Engineer: The target is an acylphosphatase from Alphaproteobacteria, and the binder is an antibody Fv.

Target: MPHITVEARITGKVQGVAYRAWTQSRARRLALNGYVQNEPFGSVRAVFAGERNAVNQMLDELWEGPGAASVTDVQSAPVEASKTTAEAAPSPAADGFSIRYGAD

Starting design: VH: QVQLVQSGAEVKKPGASVKVSCKGSGYTFTSRKMHWVRQAPGQRLEWIGEIHPLLENTRYNQKFKGRVTLTVDISASTAYMELSSLRSEDTAVYYCARPLRGPLGFDIWGQGTLVTVSS VL: DVVMTQSPLSLPVTPGEPASISCRSSQSLNNSDELSTFNWYLQKPGQSPQLLIYGVSNRASGVPDRFSGSGSGTDFTLKISRVEAEDVGVYYCMQRLNRTYTFGQGTKVEIK

The predicted pose of the binder on its target:
Amino acid sequence: MPHITVEARITGKVQGVAYRAWTQSRARRLALNGYVQNEPFGSVRAVFAGERNAVNQMLDELWEGPGAASVTDVQSAPVEASKTTAEAAPSPAADGFSIRYGAD
Amino acid sequence: QVQLVQSGAEVKKPGASVKVSCKGSGYTFTSRKMHWVRQAPGQRLEWIGEIHPLLENTRYNQKFKGRVTLTVDISASTAYMELSSLRSEDTAVYYCARPLRGPLGFDIWGQGTLVTVSS
Amino acid sequence: DVVMTQSPLSLPVTPGEPASISCRSSQSLNNSDELSTFNWYLQKPGQSPQLLIYGVSNRASGVPDRFSGSGSGTDFTLKISRVEAEDVGVYYCMQRLNRTYTFGQGTKVEIK
Repeated sequence: MPHITVEARITGKVQGVAYRAWTQSRARRLALNGYVQNEPFGSVRAVFAGERNAVNQMLDELWEGPGAASVTDVQSAPVEASKTTAEAAPSPAADGFSIRYGAD
Repeated sequence: QVQLVQSGAEVKKPGASVKVSCKGSGYTFTSRKMHWVRQAPGQRLEWIGEIHPLLENTRYNQKFKGRVTLTVDISASTAYMELSSLRSEDTAVYYCARPLRGPLGFDIWGQGTLVTVSS
Repeated sequence: DVVMTQSPLSLPVTPGEPASISCRSSQSLNNSDELSTFNWYLQKPGQSPQLLIYGVSNRASGVPDRFSGSGSGTDFTLKISRVEAEDVGVYYCMQRLNRTYTFGQGTKVEIK
């Protein structure tokens, strides 16, 4: 099956509501690699790598979130081009799906 | 302004195929799935299927599985629905529709494409 | 398969009067998956459908407050507190359940 990598940005009431932990749990059940982290102005950024159908299901589930979350938008794009800094793509071989702690 | 603009009406014979296009504008095309719904004259709305424009994954109503193919051209911001082995009961208006937020409800609809299948 | 049954199928109305449309699903929305939902659509003569209510009770953008939705489980209701002439058309319920979308047969609302 094709292995793809997708970046998502989630907006709404999505910080301080256990959204990252919820996302990690769902991504692991889908056997996805990648990470999720908070962004400075209240959004959440995630990277999902894995089987195409699993990524599609994860993108649908991002609209739900945990009970305290209120998602207003999910923007997604393929991950292309090399990164030169902390944006580096997840290690596909090692980590599974992690939470990255950025500016909270 | 968010819009979905569909290709024009088609007249087909039984056994042929039809391909309807739906061009999206005013939003990030890959941020929403595209759905297809049809309505035969005087009948209820009937969901055909969905496609994720980024991943190109599809789900189909089982009624149409094997006869329908959904595709996209991301560079043209256009979705396509192809229906093969047409029958007279496939005569309908075919709509593309975009969901509001995730799968919650279809807030933007194309203008519809009449497909007429007659001998 | 989910079957959605609307009542009544034809609803003649007088402008200014209230109206109510019921929709019953053969399968409960209770304890359904996280993405299951219930909507109401209006299709005015010669037009594409338009979303009125999503998530059972939330009005879509631009929908007047005379429209309200309610219900749970298998039974759902759309109410129009004061029907206006522009409200004529066919009203459809729709349920998303098990990643599948099913519409009711429609309720034609028309002026007496």

How does the antibody sit?

Analyst: All structures and binding effects here are computed, not measured. Numbering runs sequentially along each chain.

In CDR-H2, heavy L54 lies against target strand residues V6, S76, A77 and P78, while heavy L55 and N57 meet the helix around target R52 to N56. Heavy R32 and K33 form salt bridges with target D73 and D60 respectively, and heavy R101 rests on target W63. Light E34 pairs with target R26, and light L35 touches target D60.

Engineer: What does light L97N do in CDR-L3?

Analyst: Predicted binding is essentially unchanged. Neither leucine nor asparagine keeps a steady contact with the target. Light E34 gains a salt bridge to target R29 without evident benefit, so the starting design remains the template for further substitutions.

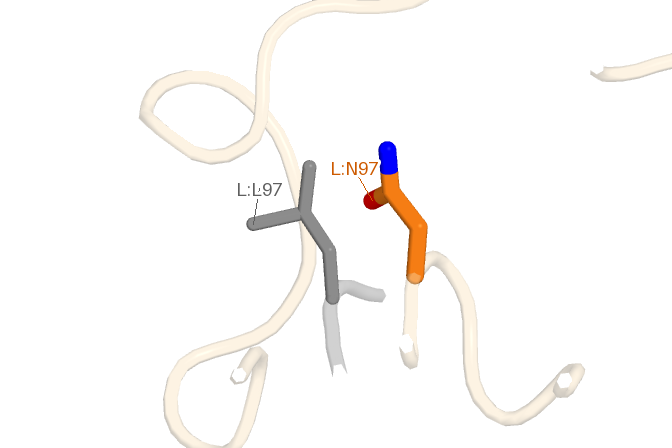
Light L97N, with the old side chain gray and the new one orange; target residues, blue in close-ups, are too distant to appear. Only one of the repeated predictions is pictured each time, with dashes for its possible hydrogen bonds; the text follows the consensus of the predictions, so the two can differ.

Engineer: And heavy R101L, in CDR-H3?

Analyst: Predicted affinity falls sharply. Arginine lies against target W63, whereas the leucine candidate has no reliable pose. The tryptophan ring may favor arginine's flat, positively charged tip, which leucine lacks.

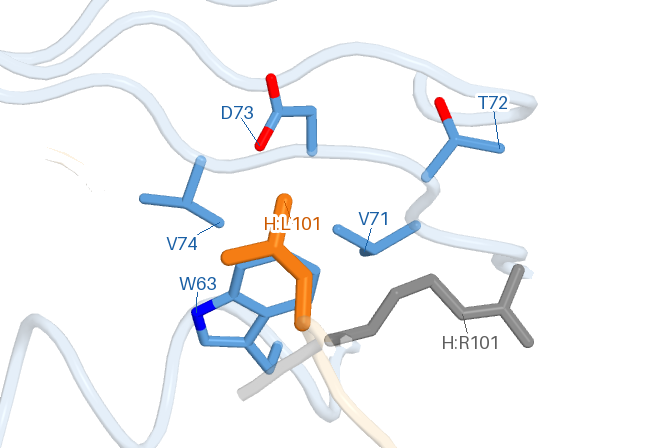
Heavy R101L overlaid on the template's pose, with target W63 and V71 to V74.

Engineer: What about light L35N, in CDR-L1?

Analyst: It ranks lower. Leucine touches target D60, and the shorter, polar asparagine may cover that helix surface less well, though its placement is uncertain.

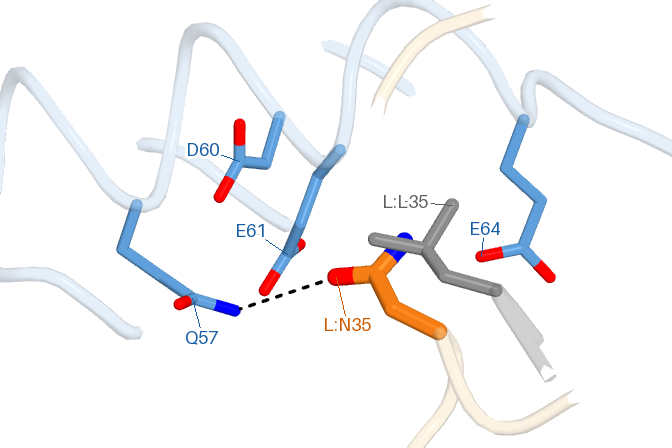
Light L35N with target Q57, D60, E61 and E64.

Engineer: How does heavy G102V fare in CDR-H3?

Analyst: The modelled interaction gets weaker. Glycine only grazes target W63, and valine's contacts are unresolved. A branched side chain might crowd that spot or restrict the loop's backbone.

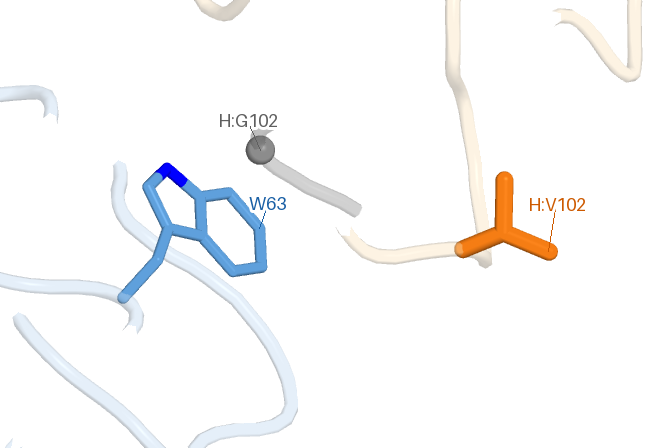
Heavy G102V overlaid on the template's pose beside target W63.

Engineer: What happens with heavy N57D, in CDR-H2?

Analyst: Predicted affinity rises greatly, and this becomes the template. Asparagine hydrogen-bonds to target N53 and the R52 backbone; aspartate bonds to target N56 instead, while staying against R52. Elsewhere, light R96 gains a salt bridge to target D60 and light L35 meets target E64, while light E34 loses its bridge to target R26. The benefit may come from this wider rearrangement.

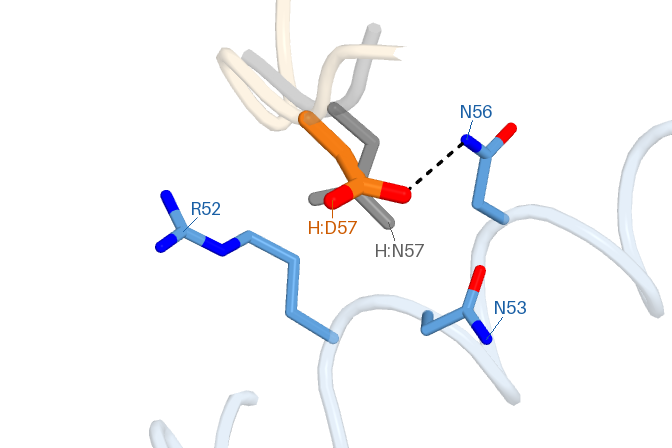
Heavy N57D with target R52, N53 and N56.

Engineer: And heavy L55R, in the same loop?

Analyst: This candidate ranks far lower. Leucine nestles among target I4, R52, V55 and N56. Arginine yields no dependable pose, plausibly because a long, charged side chain suits neither the hydrophobic residues nor the positive R52.

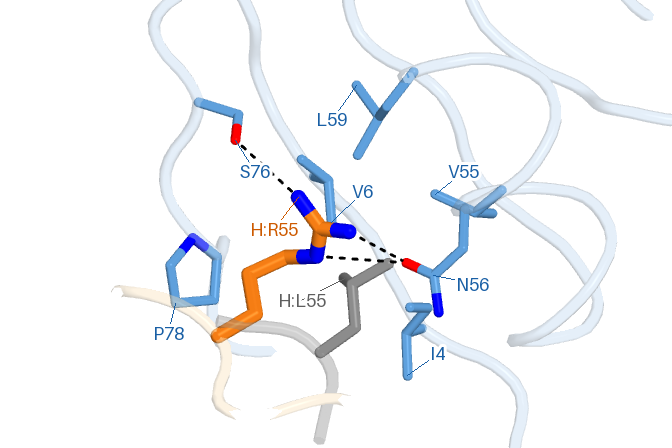
Heavy L55R with target I4, V6, V55, N56 and L59 among its neighbors.

Engineer: What does heavy K33N do in CDR-H1?

Analyst: Predicted binding is greatly reduced. Lysine hydrogen-bonds to target N56 and forms a salt bridge with D60. Asparagine cannot be placed with confidence, but it lacks the charge and probably the reach to do both.

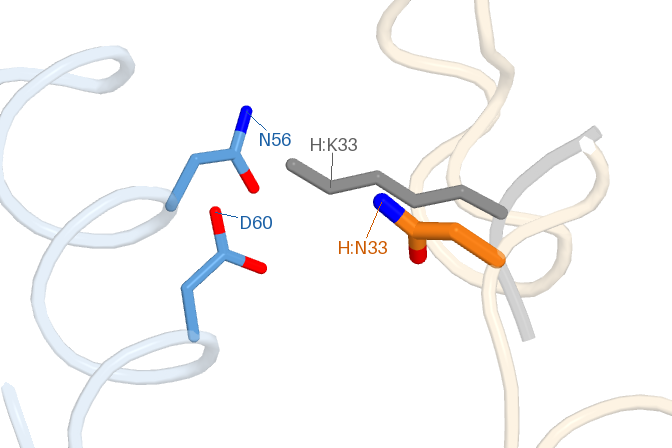
Heavy K33N with target N56 and D60.

Engineer: Suppose heavy K33N comes together with light L35I?

Analyst: The pair also ranks far below the template, with no trustworthy pose. It replaces both the lysine that engages target N56 and D60 and the leucine against target E64. Heavy K33N alone already costs a great deal, so isoleucine's effect is unclear.

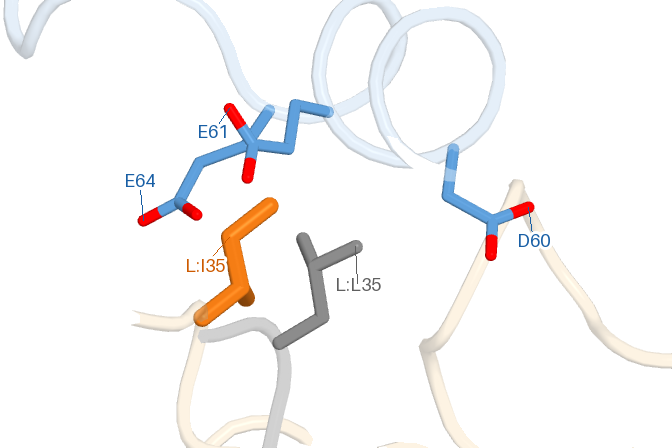
Light L35I with target D60, E61 and E64.

Engineer: How about heavy L54Y, in CDR-H2?

Analyst: The modelled interaction gets stronger, and tyrosine is carried forward. It keeps leucine's packing against target S76, A77 and P78 and adds hydrogen bonds to S76 and the A77 backbone. The broad ring, its hydroxyl or both may help, even though light E34 now lies near the similarly charged target E61.

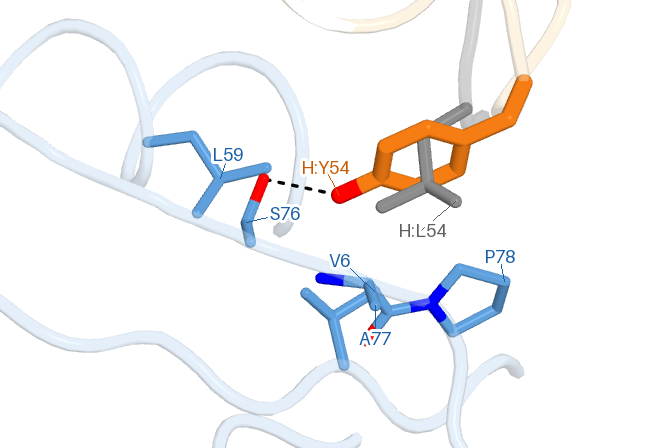
Heavy L54Y with target V6, L59, S76, A77 and P78.

Engineer: What if heavy D57N restores the asparagine on this template?

Analyst: Predicted affinity drops steeply. Aspartate contacts target R52, N53 and N56, hydrogen-bonding to the last, while the asparagine candidate has no settled pose. The preference for aspartate over asparagine thus holds alongside heavy Y54.

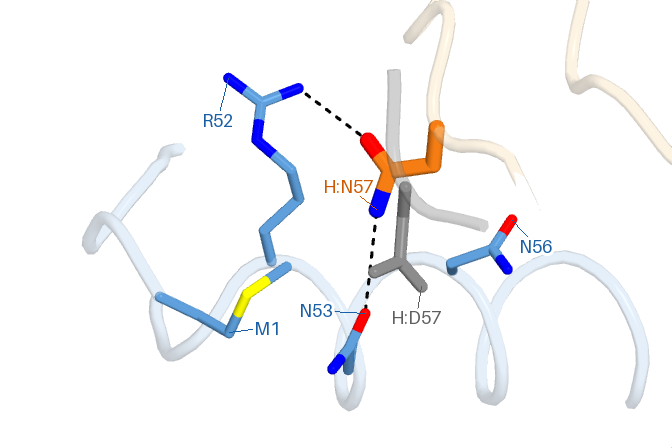
Heavy D57N with target M1, R52, N53 and N56.

Engineer: And light S32D, in CDR-L1?

Analyst: It ranks about level, so the template stays. Serine has no steady target contact, and aspartate merely brushes target E64. Light E34 is no longer close to target E61, with no apparent gain.

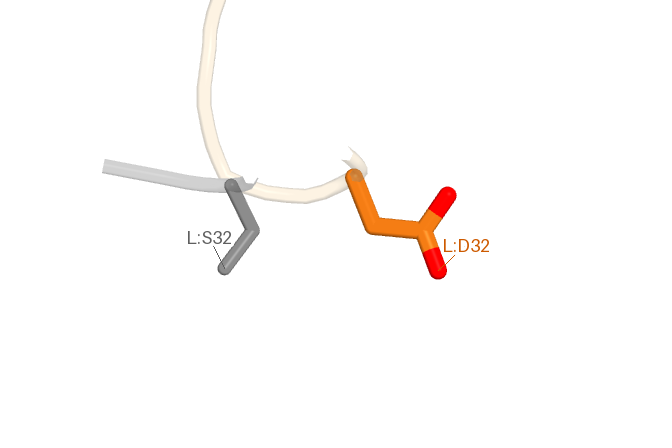
Light S32D, with no target residue near enough to draw.

Engineer: What comes of combining heavy S31Q in CDR-H1 with heavy Y54F?

Analyst: Predicted binding is improved, and both enter the template. Where serine has no lasting contact, glutamine reaches target Q75 and hydrogen-bonds to the S76 backbone. Phenylalanine gives up tyrosine's hydrogen bonds but keeps its packing and adds target V6. Heavy R101 also gains a hydrogen bond to the target V71 backbone. Neither substitution appears alone, so the credit belongs to the pair.

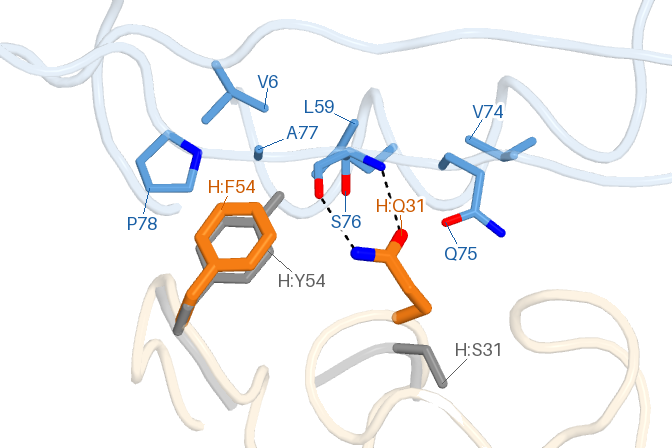
Heavy S31Q and Y54F with target V6, L59 and V74 to P78.

Engineer: How does heavy L55Q compare?

Analyst: The modelled interaction becomes much weaker. Leucine fits against target I4, R52, V55 and N56, and its backbone hydrogen-bonds to R52. Glutamine's position is uncertain, but as with arginine, a polar end probably suits this partly hydrophobic patch poorly.

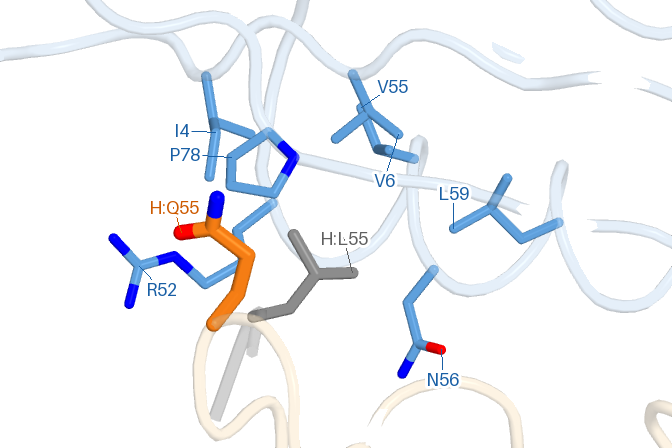
Heavy L55Q overlaid on the template's pose, with target residues including I4, R52, V55 and N56.

Engineer: And heavy D57S?

Analyst: Predicted affinity holds about steady, and the template keeps aspartate. Serine still touches target N56 but hydrogen-bonds to N53 instead and leaves R52; heavy H52 also loses its contact with target N56. A negative charge therefore seems unnecessary here. The contacts do not explain why serine is tolerated when asparagine is not.

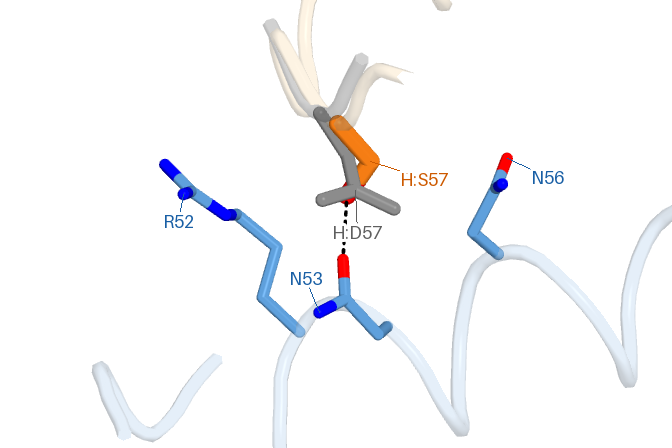
Heavy D57S with target R52, N53 and N56.

Engineer: What about heavy K33S together with heavy P103G in CDR-H3?

Analyst: That candidate ranks far lower and lacks a reliable pose. It removes lysine's bonds to target N56 and D60 and proline's packing against D60. Losing the salt bridge is a likely cause, and glycine may loosen the loop, but the effects cannot be separated.

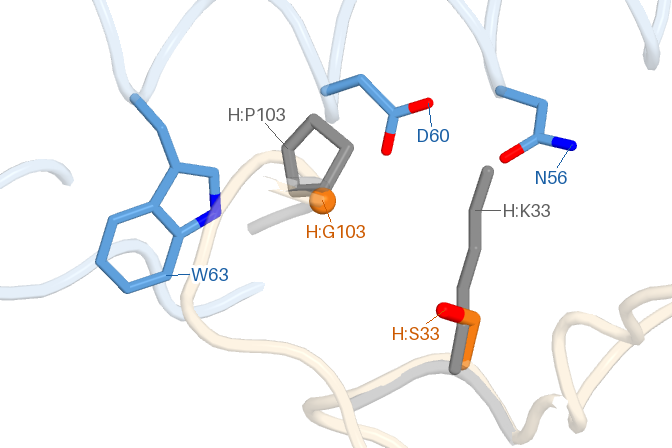
Heavy K33S and P103G overlaid on the template's pose, with target N56, D60 and W63.

Engineer: And heavy E50H with heavy F54I, both in CDR-H2?

Analyst: Predicted binding is sharply reduced, and the new contacts are unresolved. Replacing glutamate might ease repulsion from target D60, while isoleucine gives up the ring against target V6 and S76 to P78. Lost packing, a poorly fitting histidine or both could be responsible.

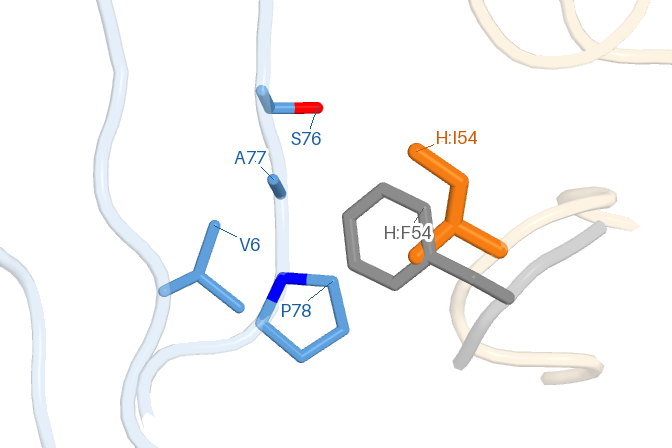
Heavy F54I with target V6, S76, A77 and P78.

Engineer: What does heavy L55I do?

Analyst: The modelled interaction is about as strong, so leucine stays. Isoleucine retains the backbone hydrogen bond to target R52 and packing against R52, V55 and N56. It loses target I4, and heavy D57 slips off target R52. Hydrophobic character seems to matter more here than exact branching.

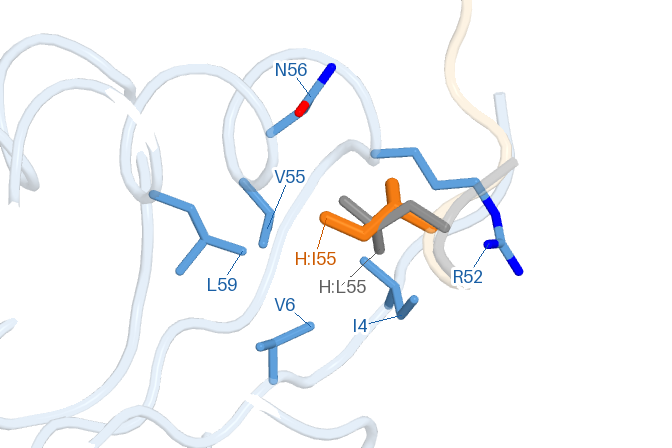
Heavy L55I with target I4, V6, R52, V55, N56 and L59.

Engineer: Which design ranks highest overall?

Analyst: The template carrying heavy S31Q, L54F and N57D relative to the start. It ranks far above the starting design, and its interface is confidently predicted.

Final design: VH: QVQLVQSGAEVKKPGASVKVSCKGSGYTFTQRKMHWVRQAPGQRLEWIGEIHPFLEDTRYNQKFKGRVTLTVDISASTAYMELSSLRSEDTAVYYCARPLRGPLGFDIWGQGTLVTVSS VL: DVVMTQSPLSLPVTPGEPASISCRSSQSLNNSDELSTFNWYLQKPGQSPQLLIYGVSNRASGVPDRFSGSGSGTDFTLKISRVEAEDVGVYYCMQRLNRTYTFGQGTKVEIK

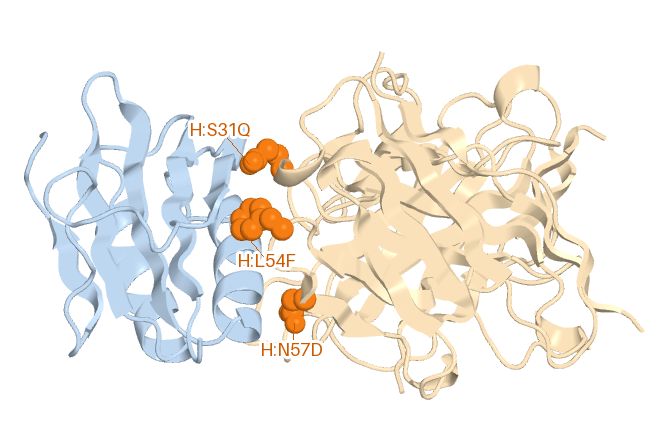
The final complex, with the target pale blue, the binder pale orange and side chains that differ from the start as orange spheres.

Engineer: What does this target want from a binder?

Analyst: Along the target's Q75 to P78 strand, the predictions favor an aromatic ring at heavy 54, with phenylalanine alongside glutamine at heavy 31 ranking best. Against the helix, they favor leucine or isoleucine at heavy 55 and aspartate or serine at heavy 57. Target D60 is met by positive charges from heavy K33 and light R96, and target D73 by heavy R32, though only the lysine is varied. Target W63 appears to prefer arginine at heavy 101 with glycine beside it.

The predictions disfavor arginine or glutamine at heavy 55, asparagine at heavy 57 or light 35, leucine at heavy 101, valine at heavy 102, and giving up the lysine at heavy 33.